# Side-chain swaps in a minibinder against a Nocardioides dehydratase

The target was a dehydratase from an unclassified Nocardioides.

Target sequence: MIAADLAPGAVLSLECPTITRTALALYAGASGDHNPVHIDIDACRAVGIDDVFAHGMLSMAYLGRLLTDSFPQQSVRSFEVRFTAITPVNASPTCHATVTDVEDGHAHLDLSVQLPDGTETLRGRAVVSLP

Starting minibinder sequence: GKVLSFIRLEIDDDGNVSVFTAFSKDEEPVEIKDVDAYRDDDDNLVINAIDSDGNEYDIIWSAEYRSLIAQSPSVFQ

Folding the sequences together gives this model.
């Protein structure tokens, strides 16, 4: 829960753990998303992809964690994402939520997930109700 | 199932998901026929959506672990 003053331009962030091959194997099991492109390097190479890559929903999960680290889950009124680039295995992404507006007891947030090289892998928005 | 490029959840004042919006990787709208959401005994937000082709989209947002899990195989990127 965040107690800081929320105003347009404020940025909340979460550094994600490195997304290792082990992390992807565990997430595949937990999520039930067994698409071989996230698990099996041989399957990737059969279709011209050099290595496995993370589930897009894993990045959305980290954005969700940023929101609920900062706000009660019950305060979230909308949460949307667009998947804009592949997250390679062994990436260390960073999630950002930027306050764009605060009105009528609600904070409006622009969301992103970025790789260290600046590549945006997710773009989104959320609206959260404030006490 | 479908590979999605976009997901939007809208949650009402009672904590229920009132709108589930999705687009396929071709930017075509996915026609959602049914959305059901409830808070389980562990205070997780459990969301189920079904599209016009019968594909299920299952998401759990854990209040305790603060994690989203998609339980529908291969329907998310």
């Amino acid at each position: 829960m965040i107690a800081a003053d929320l105003a347009p331009g404020a940025v909340l962030s979460l550094e994600c753990p490195t997304i290792t091959r082990t992390a992807l194997a565990l997430y595949a099991g937990a999520s039930g998303d067994h698409n071989p492109v996230h698990i099996d390097i041989d399957a990737c190479r059969a279709v011209g992809i050099d290595d496995v890559f993370a589930h897009g929903m894993l990045s959305m999960a980290y954005l969700g964690r940023l929101l609920t680290d900062s706000f009660p889950q019950q305060s979230v009124r909308s949460f949307e994402v667009r998947f804009t680039a592949i997250t390679p295995v062994n990436a260390s992404p960073t999630c950002h939520a930027t306050v764009t507006d605060v009105e009528d007891g609600h904070a409006h947030l622009d969301l992103s997930v970025q790789l260290p090289d600046g590549t945006e892998t997710l773009r989104g928005r959320a609206v959260v109700s404030l006490p | 199932g479908k590979v999605l490029s976009f997901i939007r959840l809208e949650i009402d004042d009672d904590g229920n998901v009132s709108v589930f919006t999705a687009f396929s990787k071709d930017e075509e709208p996915v026609e959602i026929k049914d959305v059901d959401a409830y808070r389980d005994d562990d205070d997780n937000l459990v969301i189920n959506a079904i599209d016009s082709d019968g594909n299920e989209y299952d998401i759990i947002w854990s209040a305790e672990y603060r994690s989203l899990i998609a339980q529908s195989p291969s329907v998310f990127q």

All structures and binding outcomes described here were predicted by computation, and none was measured.

## 1. L9A + D12L + R66E

L9A + D12L + R66E was predicted to be strongly deleterious, and the starting design was kept. Binder L9, in the first strand, had formed a backbone hydrogen bond with target F79. Binder R66 had made a salt bridge with target D69, while D12 had only grazed target R77. The variant could not be placed reliably on the target. Glutamate at position 66 may have repelled target D69, but its effect was not isolated.

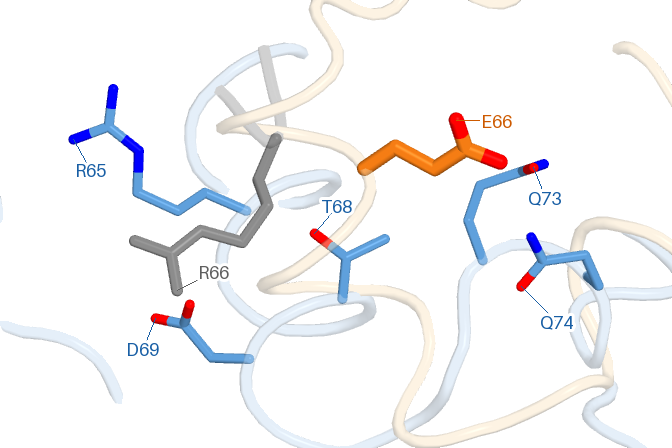
R66E, with the variant overlaid on the earlier pose, showing the old side chain in gray, the new one in orange and target R65, T68, D69, Q73 and Q74 in blue. Each close-up shows one of several predicted models, with close polar atoms joined by dashes; the discussion ignores those that don't recur across predictions.

## 2. S5F + L9V + W61T

S5F + L9V + W61T was far inferior by the score and was discarded. Binder W61 had rested against target G64, T68, Q73, V76 and F79, while the backbones of binder S5 and L9 had paired with target F83 and F79. No dependable pose emerged. Threonine cannot cover the surface that an indole ring does, a plausible cost, although either accompanying swap could have contributed.

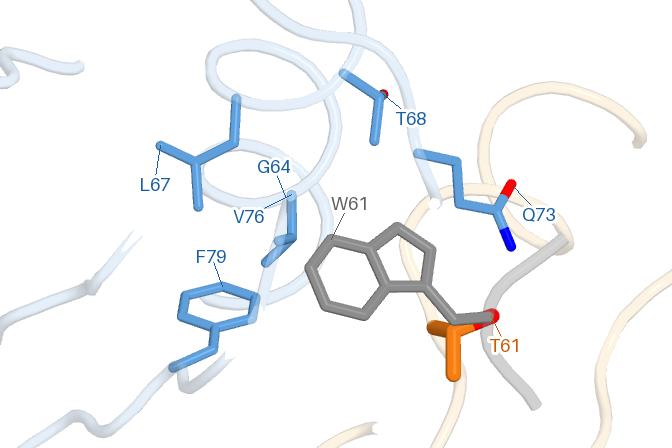
W61T beside target G64, L67, T68, Q73, V76 and F79.

## 3. F76E

The single swap F76E was predicted to be neutral and was not adopted. The binder's loop phenylalanine had lain against target M57, whereas glutamate only brushed target F83. New packing appeared between binder I7 and target M57, binder Q71 and target S31, and binder V75 and target G56, which may have offset the loss of the ring.

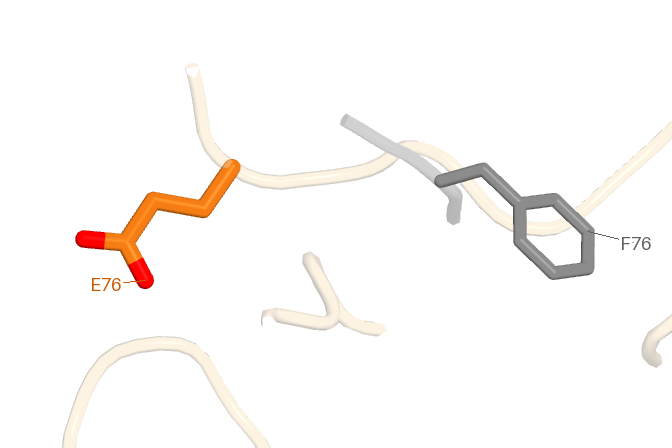
F76E, with the old binder overlaid on the new pose and no target residue near enough to draw.

## 4. D13E + A63V + Q71K

D13E + A63V + Q71K was predicted to strengthen binding and became the best design so far. Binder A63, in a loop, had made no persistent contact, but valine reached target T68 and Q73. In the sixth strand, K71 settled against target S31, which glutamine had only skimmed, and binder W61 added contact with target L67. Binder E13 lost the salt bridge that aspartate had made with target R77. The added packing may have outweighed that loss, though no single swap could be credited.

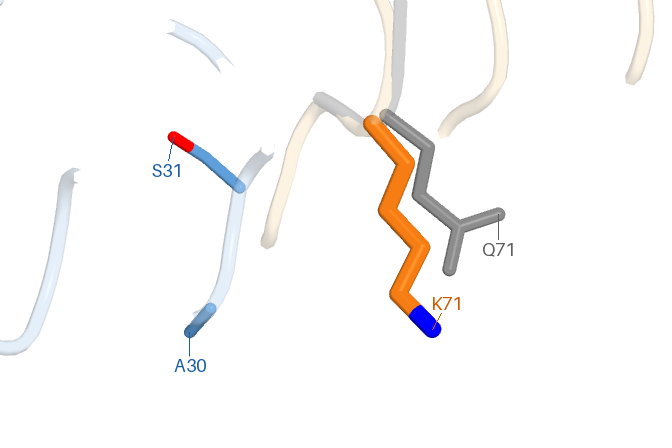
Q71K near target A30 and S31.

## 5. L9T + E10D + W61Q

For L9T + E10D + W61Q, the prediction was a large weakening of binding, and the variant was dropped. Binder L9 had paired with target F79, E10 had lightly touched target R77 and S78, and W61 had covered the target patch around L67, V76 and F79. Smaller, polar residues at positions 9 and 61 probably removed useful hydrophobic surface, but the modelled complex was too uncertain to show this.

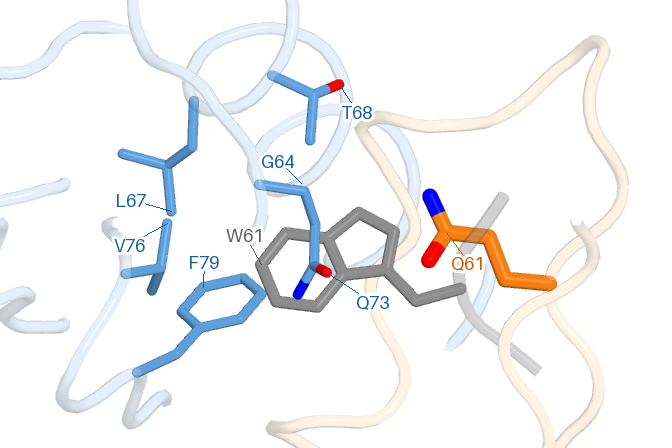
W61Q, overlaid on the earlier pose, with target G64, L67, T68, Q73, V76 and F79.

## 6. S5A + I11F + A70R

S5A + I11F + A70R scored as inferior to the best design so far and was not kept. Binder A5 and F11 preserved the backbone bonds to target F83 and R77, and the new ring added packing against target V76 and R77. Binder A70 had sat against target M57, whereas arginine made only glancing contacts there and with target Y27, S31 and D33. Elsewhere, binder V63 lost its packing with target T68 and Q73. A long, charged side chain may have fitted poorly beside the methionine, or the ring may have shifted the binder.

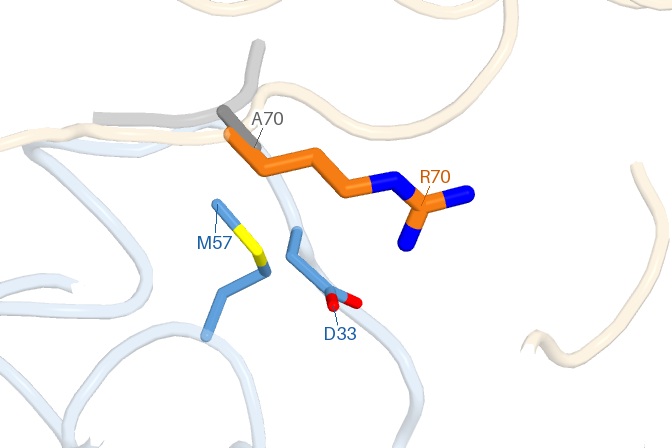
A70R next to target D33 and M57.

## 7. E27Y + L68I + F76P

E27Y + L68I + F76P was predicted to be highly deleterious and was rejected. Tyrosine at binder loop position 27 replaced a salt bridge to target R82 with packing. Binder I68 kept contact with target A61 and added F79, while position 76 stayed peripheral. Binder W61 lost contact with target L67, as did V63 with target T68. The lost charge pair, β-branching at position 68 or proline's constraint on the loop could each have mattered, but the contacts did not clearly explain so large a decline.

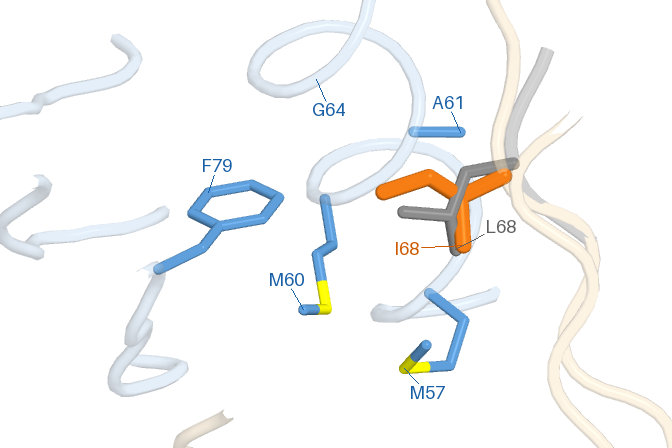
L68I among target M57, M60, A61, G64 and F79.

## 8. K2R + L4D + S5A

K2R + L4D + S5A, in the binder's N-terminal loop, was predicted to be beneficial, and all three swaps were carried forward. Binder L4 had scarcely reached target F83, but aspartate paired with its backbone and made a backbone-mediated hydrogen bond to target R82. Binder A5 retained the backbone bond to target F83, and position 2 still had no stable contact. Binder V3 gained packing with target T84 and D43 bonded to target Q74, while E27 lost its salt bridge to target R82. An acidic residue may have suited the surroundings of that arginine, although L4D was not tested alone.

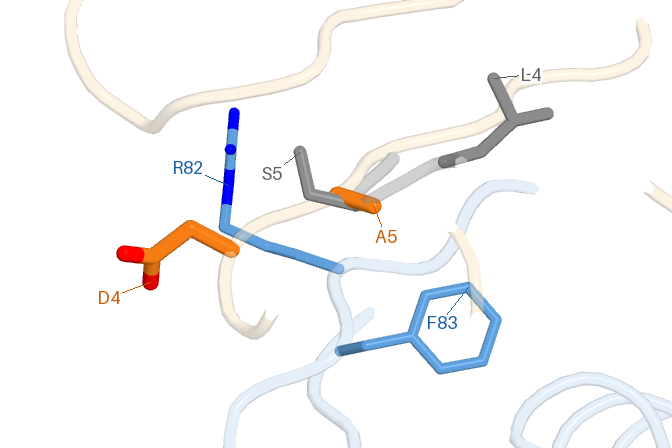
L4D + S5A alongside target R82 and F83.

## 9. D4N + F6L + L9R

By the score, D4N + F6L + L9R was far inferior, so the best design so far stood. Binder D4 had bonded to target R82 and F83, and F6 had lain across target E80 and R82. Binder L9 had touched target M60 while pairing with target F79. The variant had no trustworthy pose. Placing arginine's charge near those nonpolar residues was a likely penalty, confounded by the lost charge at position 4 and the lost ring at position 6.

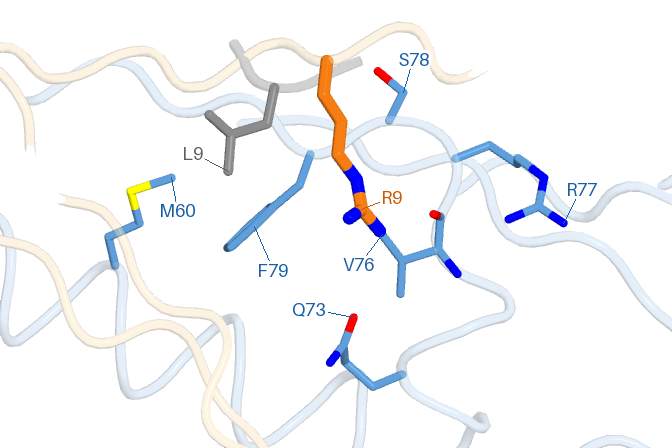
L9R, overlaid on the earlier pose, with target M60, Q73, V76, R77, S78 and F79.

## 10. R66M + L68T + I69L

R66M + L68T + I69L, all in the binder's sixth strand, was predicted to weaken binding greatly and was set aside. Binder R66 had lain along target R65 and T68 and formed a salt bridge with target D69, whereas methionine met target A61 instead. Binder L68 had contacted target A61 and F79, but threonine only grazed target Y27. Leucine at position 69 preserved contact with target A30 and S31. The lost charge pair and hydrophobic packing were therefore the more likely causes.

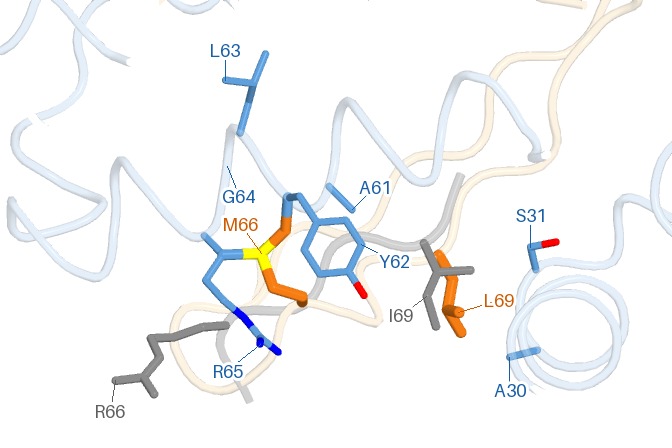
R66M + I69L, with the old binder overlaid on the new pose, near target A30, S31 and A61 through R65.

## 11. L9E + E13L + R66I

With L9E + E13L + R66I, the predicted effect was severely deleterious, and nothing was retained. Isoleucine could not reproduce the salt bridge from binder R66 to target D69, and glutamate put a charge where binder L9 had met target M60. Binder E13 had been only marginally in contact with target R77. As with each earlier replacement of L9, no credible pose was found. This suggested a need for leucine there, although other swaps always accompanied its loss.

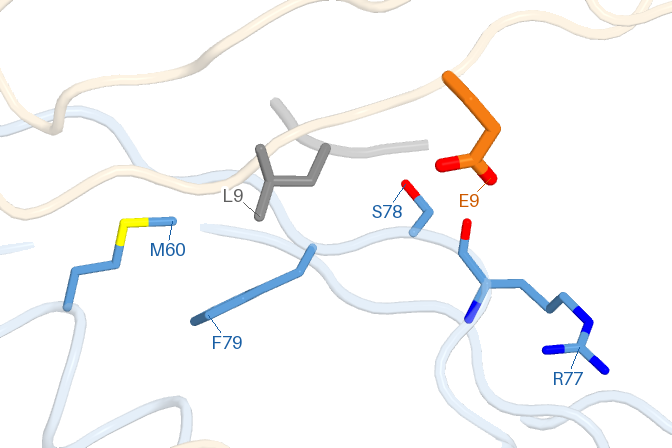
L9E, overlaid on the earlier pose, with target M60, R77, S78 and F79.

## 12. R39I

R39I left the score essentially unchanged and was not carried forward. Binder R39, in the third strand, had hydrogen-bonded to target Q73 and leaned on target Q74, whereas isoleucine made no lasting contact. Binder D43 and V63 also lost their interactions with target Q74. These contacts thus appeared to contribute little, perhaps because water can readily satisfy glutamine side chains.

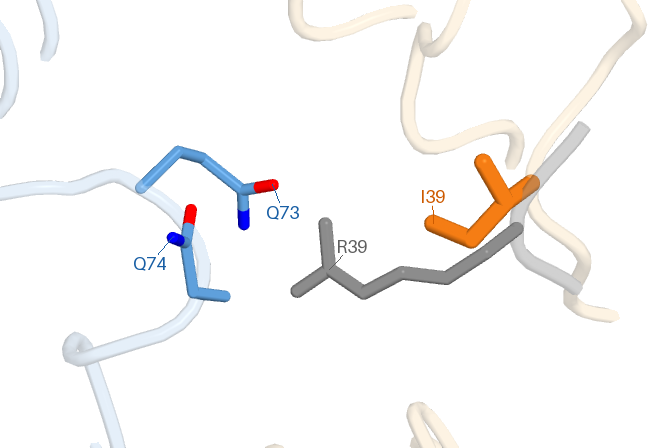
R39I with target Q73 and Q74.

## 13. D4L + I11F + N48D

D4L + I11F + N48D was predicted to weaken binding sharply and was discarded. Leucine at binder position 4 gave up the hydrogen bonds to target R82 and F83, and neighbouring V3 lost contact with target T84. Binder F11 kept its backbone bond to target R77 and spread onto target V76 and S78. Position 48 had no regular target contact before or after. Loosening of the N-terminal loop was a plausible cause, and the wider contact of F11 again came without a net gain.

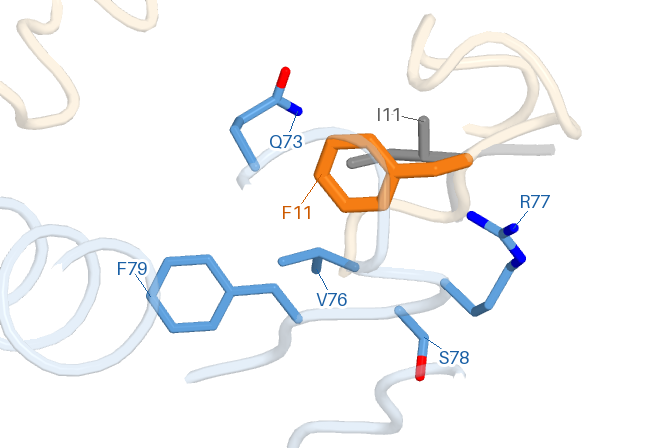
I11F beside target Q73, V76, R77, S78 and F79.

## 14. S72G

S72G was superior by the score and became the best design so far. Serine in this binder loop had pressed against target M57, whereas glycine only skimmed target D33 and M57. Binder W61 regained contact with target L67 and R66 added a backbone-mediated hydrogen bond to target T68, while I7 lost packing with target M57 and M60. The reduced local contact did not explain the gain. Glycine's conformational freedom may have let the nearby strands seat more comfortably.

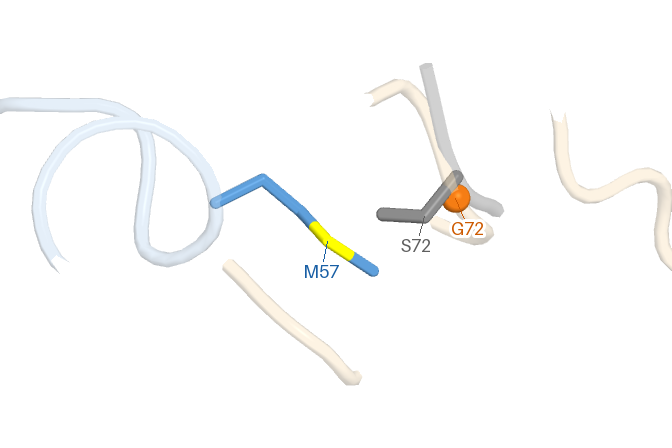
S72G next to target M57.

## 15. D43R

D43R was predicted to be deleterious, and aspartate was retained. Binder D43, in the fourth strand, had hydrogen-bonded to target Q74, while arginine found no steady partner. Because that bond had also vanished in the neutral R39I variant, its loss alone was an unlikely explanation. Arginine's bulk or reversed charge may have imposed a cost of its own.

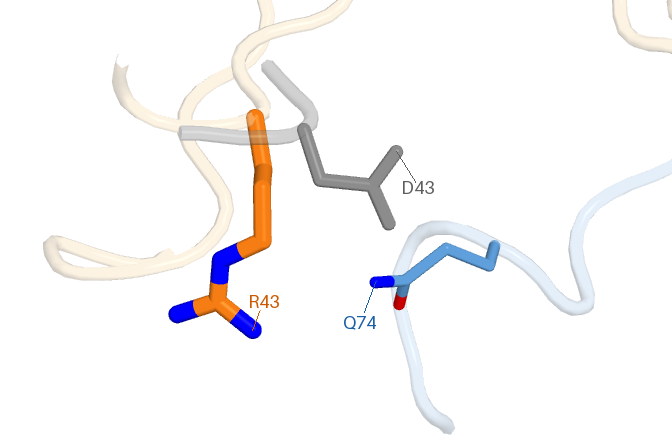
D43R near target Q74.

## 16. D4L + A5S + V63P

D4L + A5S + V63P was inferior by the score and was not adopted. Binder L4 again lacked the bond to target R82, while S5 maintained backbone pairing with target F83. Proline at position 63 kept contact with target Q73 but not Q74. Binder I11 also lost packing with target R77, and R66 disengaged from target T68. The result fitted a preference for aspartate at position 4, although proline's rigidity could also have been responsible.

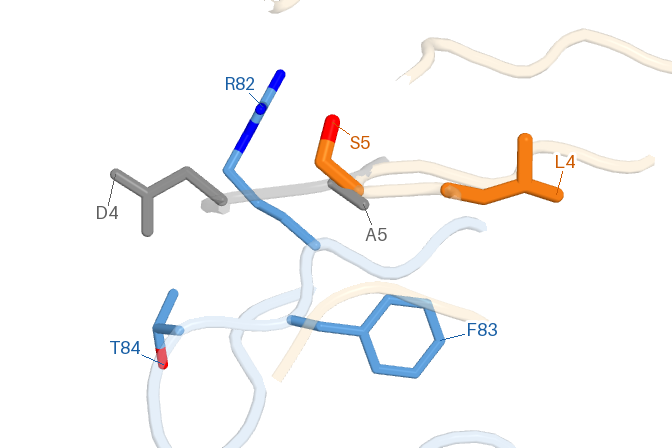
D4L + A5S alongside target R82, F83 and T84.

## The resulting design and the target's preferences

Variant 14 was the best overall and was far superior to the starting design by the score. It carried K2R + L4D + S5A + D13E + A63V + Q71K + S72G, and its interface was predicted with confidence.

Final minibinder sequence: GRVDAFIRLEIDEDGNVSVFTAFSKDEEPVEIKDVDAYRDDDDNLVINAIDSDGNEYDIIWSVEYRSLIAKGPSVFQ

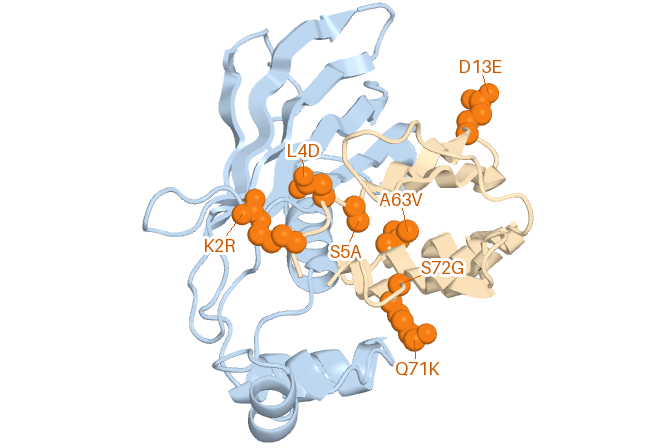
The whole final complex, with the target in pale blue, the binder in pale orange and side chains that differ from the start as orange spheres.

The predictions favored a binder that paired its backbone with the target's strand, through binder positions 5, 7, 9 and 11 opposite target F83, V81, F79 and R77. Along this segment, the best design placed aromatic F6 over target E80 and R82, basic R8 against target E80, and leucine at position 9. Aspartate appeared preferable to leucine at binder position 4, near target R82.

Beside that strand, the predictions favored a large aromatic residue at binder position 61, valine at 63, arginine at 66 to pair with target D69, and leucine at 68 against target A61 and F79. They also favored aliphatic packing from position 69 onto target A30 and S31, a small residue at 70 beside target M57, lysine at 71 near target G32 and D33, and glycine at 72. Only the glycine's benefit was isolated by a single swap, while binder positions 39 and 76 each tolerated the one swap tested there alone.

The predictions disfavored arginine at binder position 43, as well as combinations that shrank L9 or W61 or made them polar, removed the positive charge at 66, replaced L68, enlarged positions 11 or 70, or put proline at 63 or 76.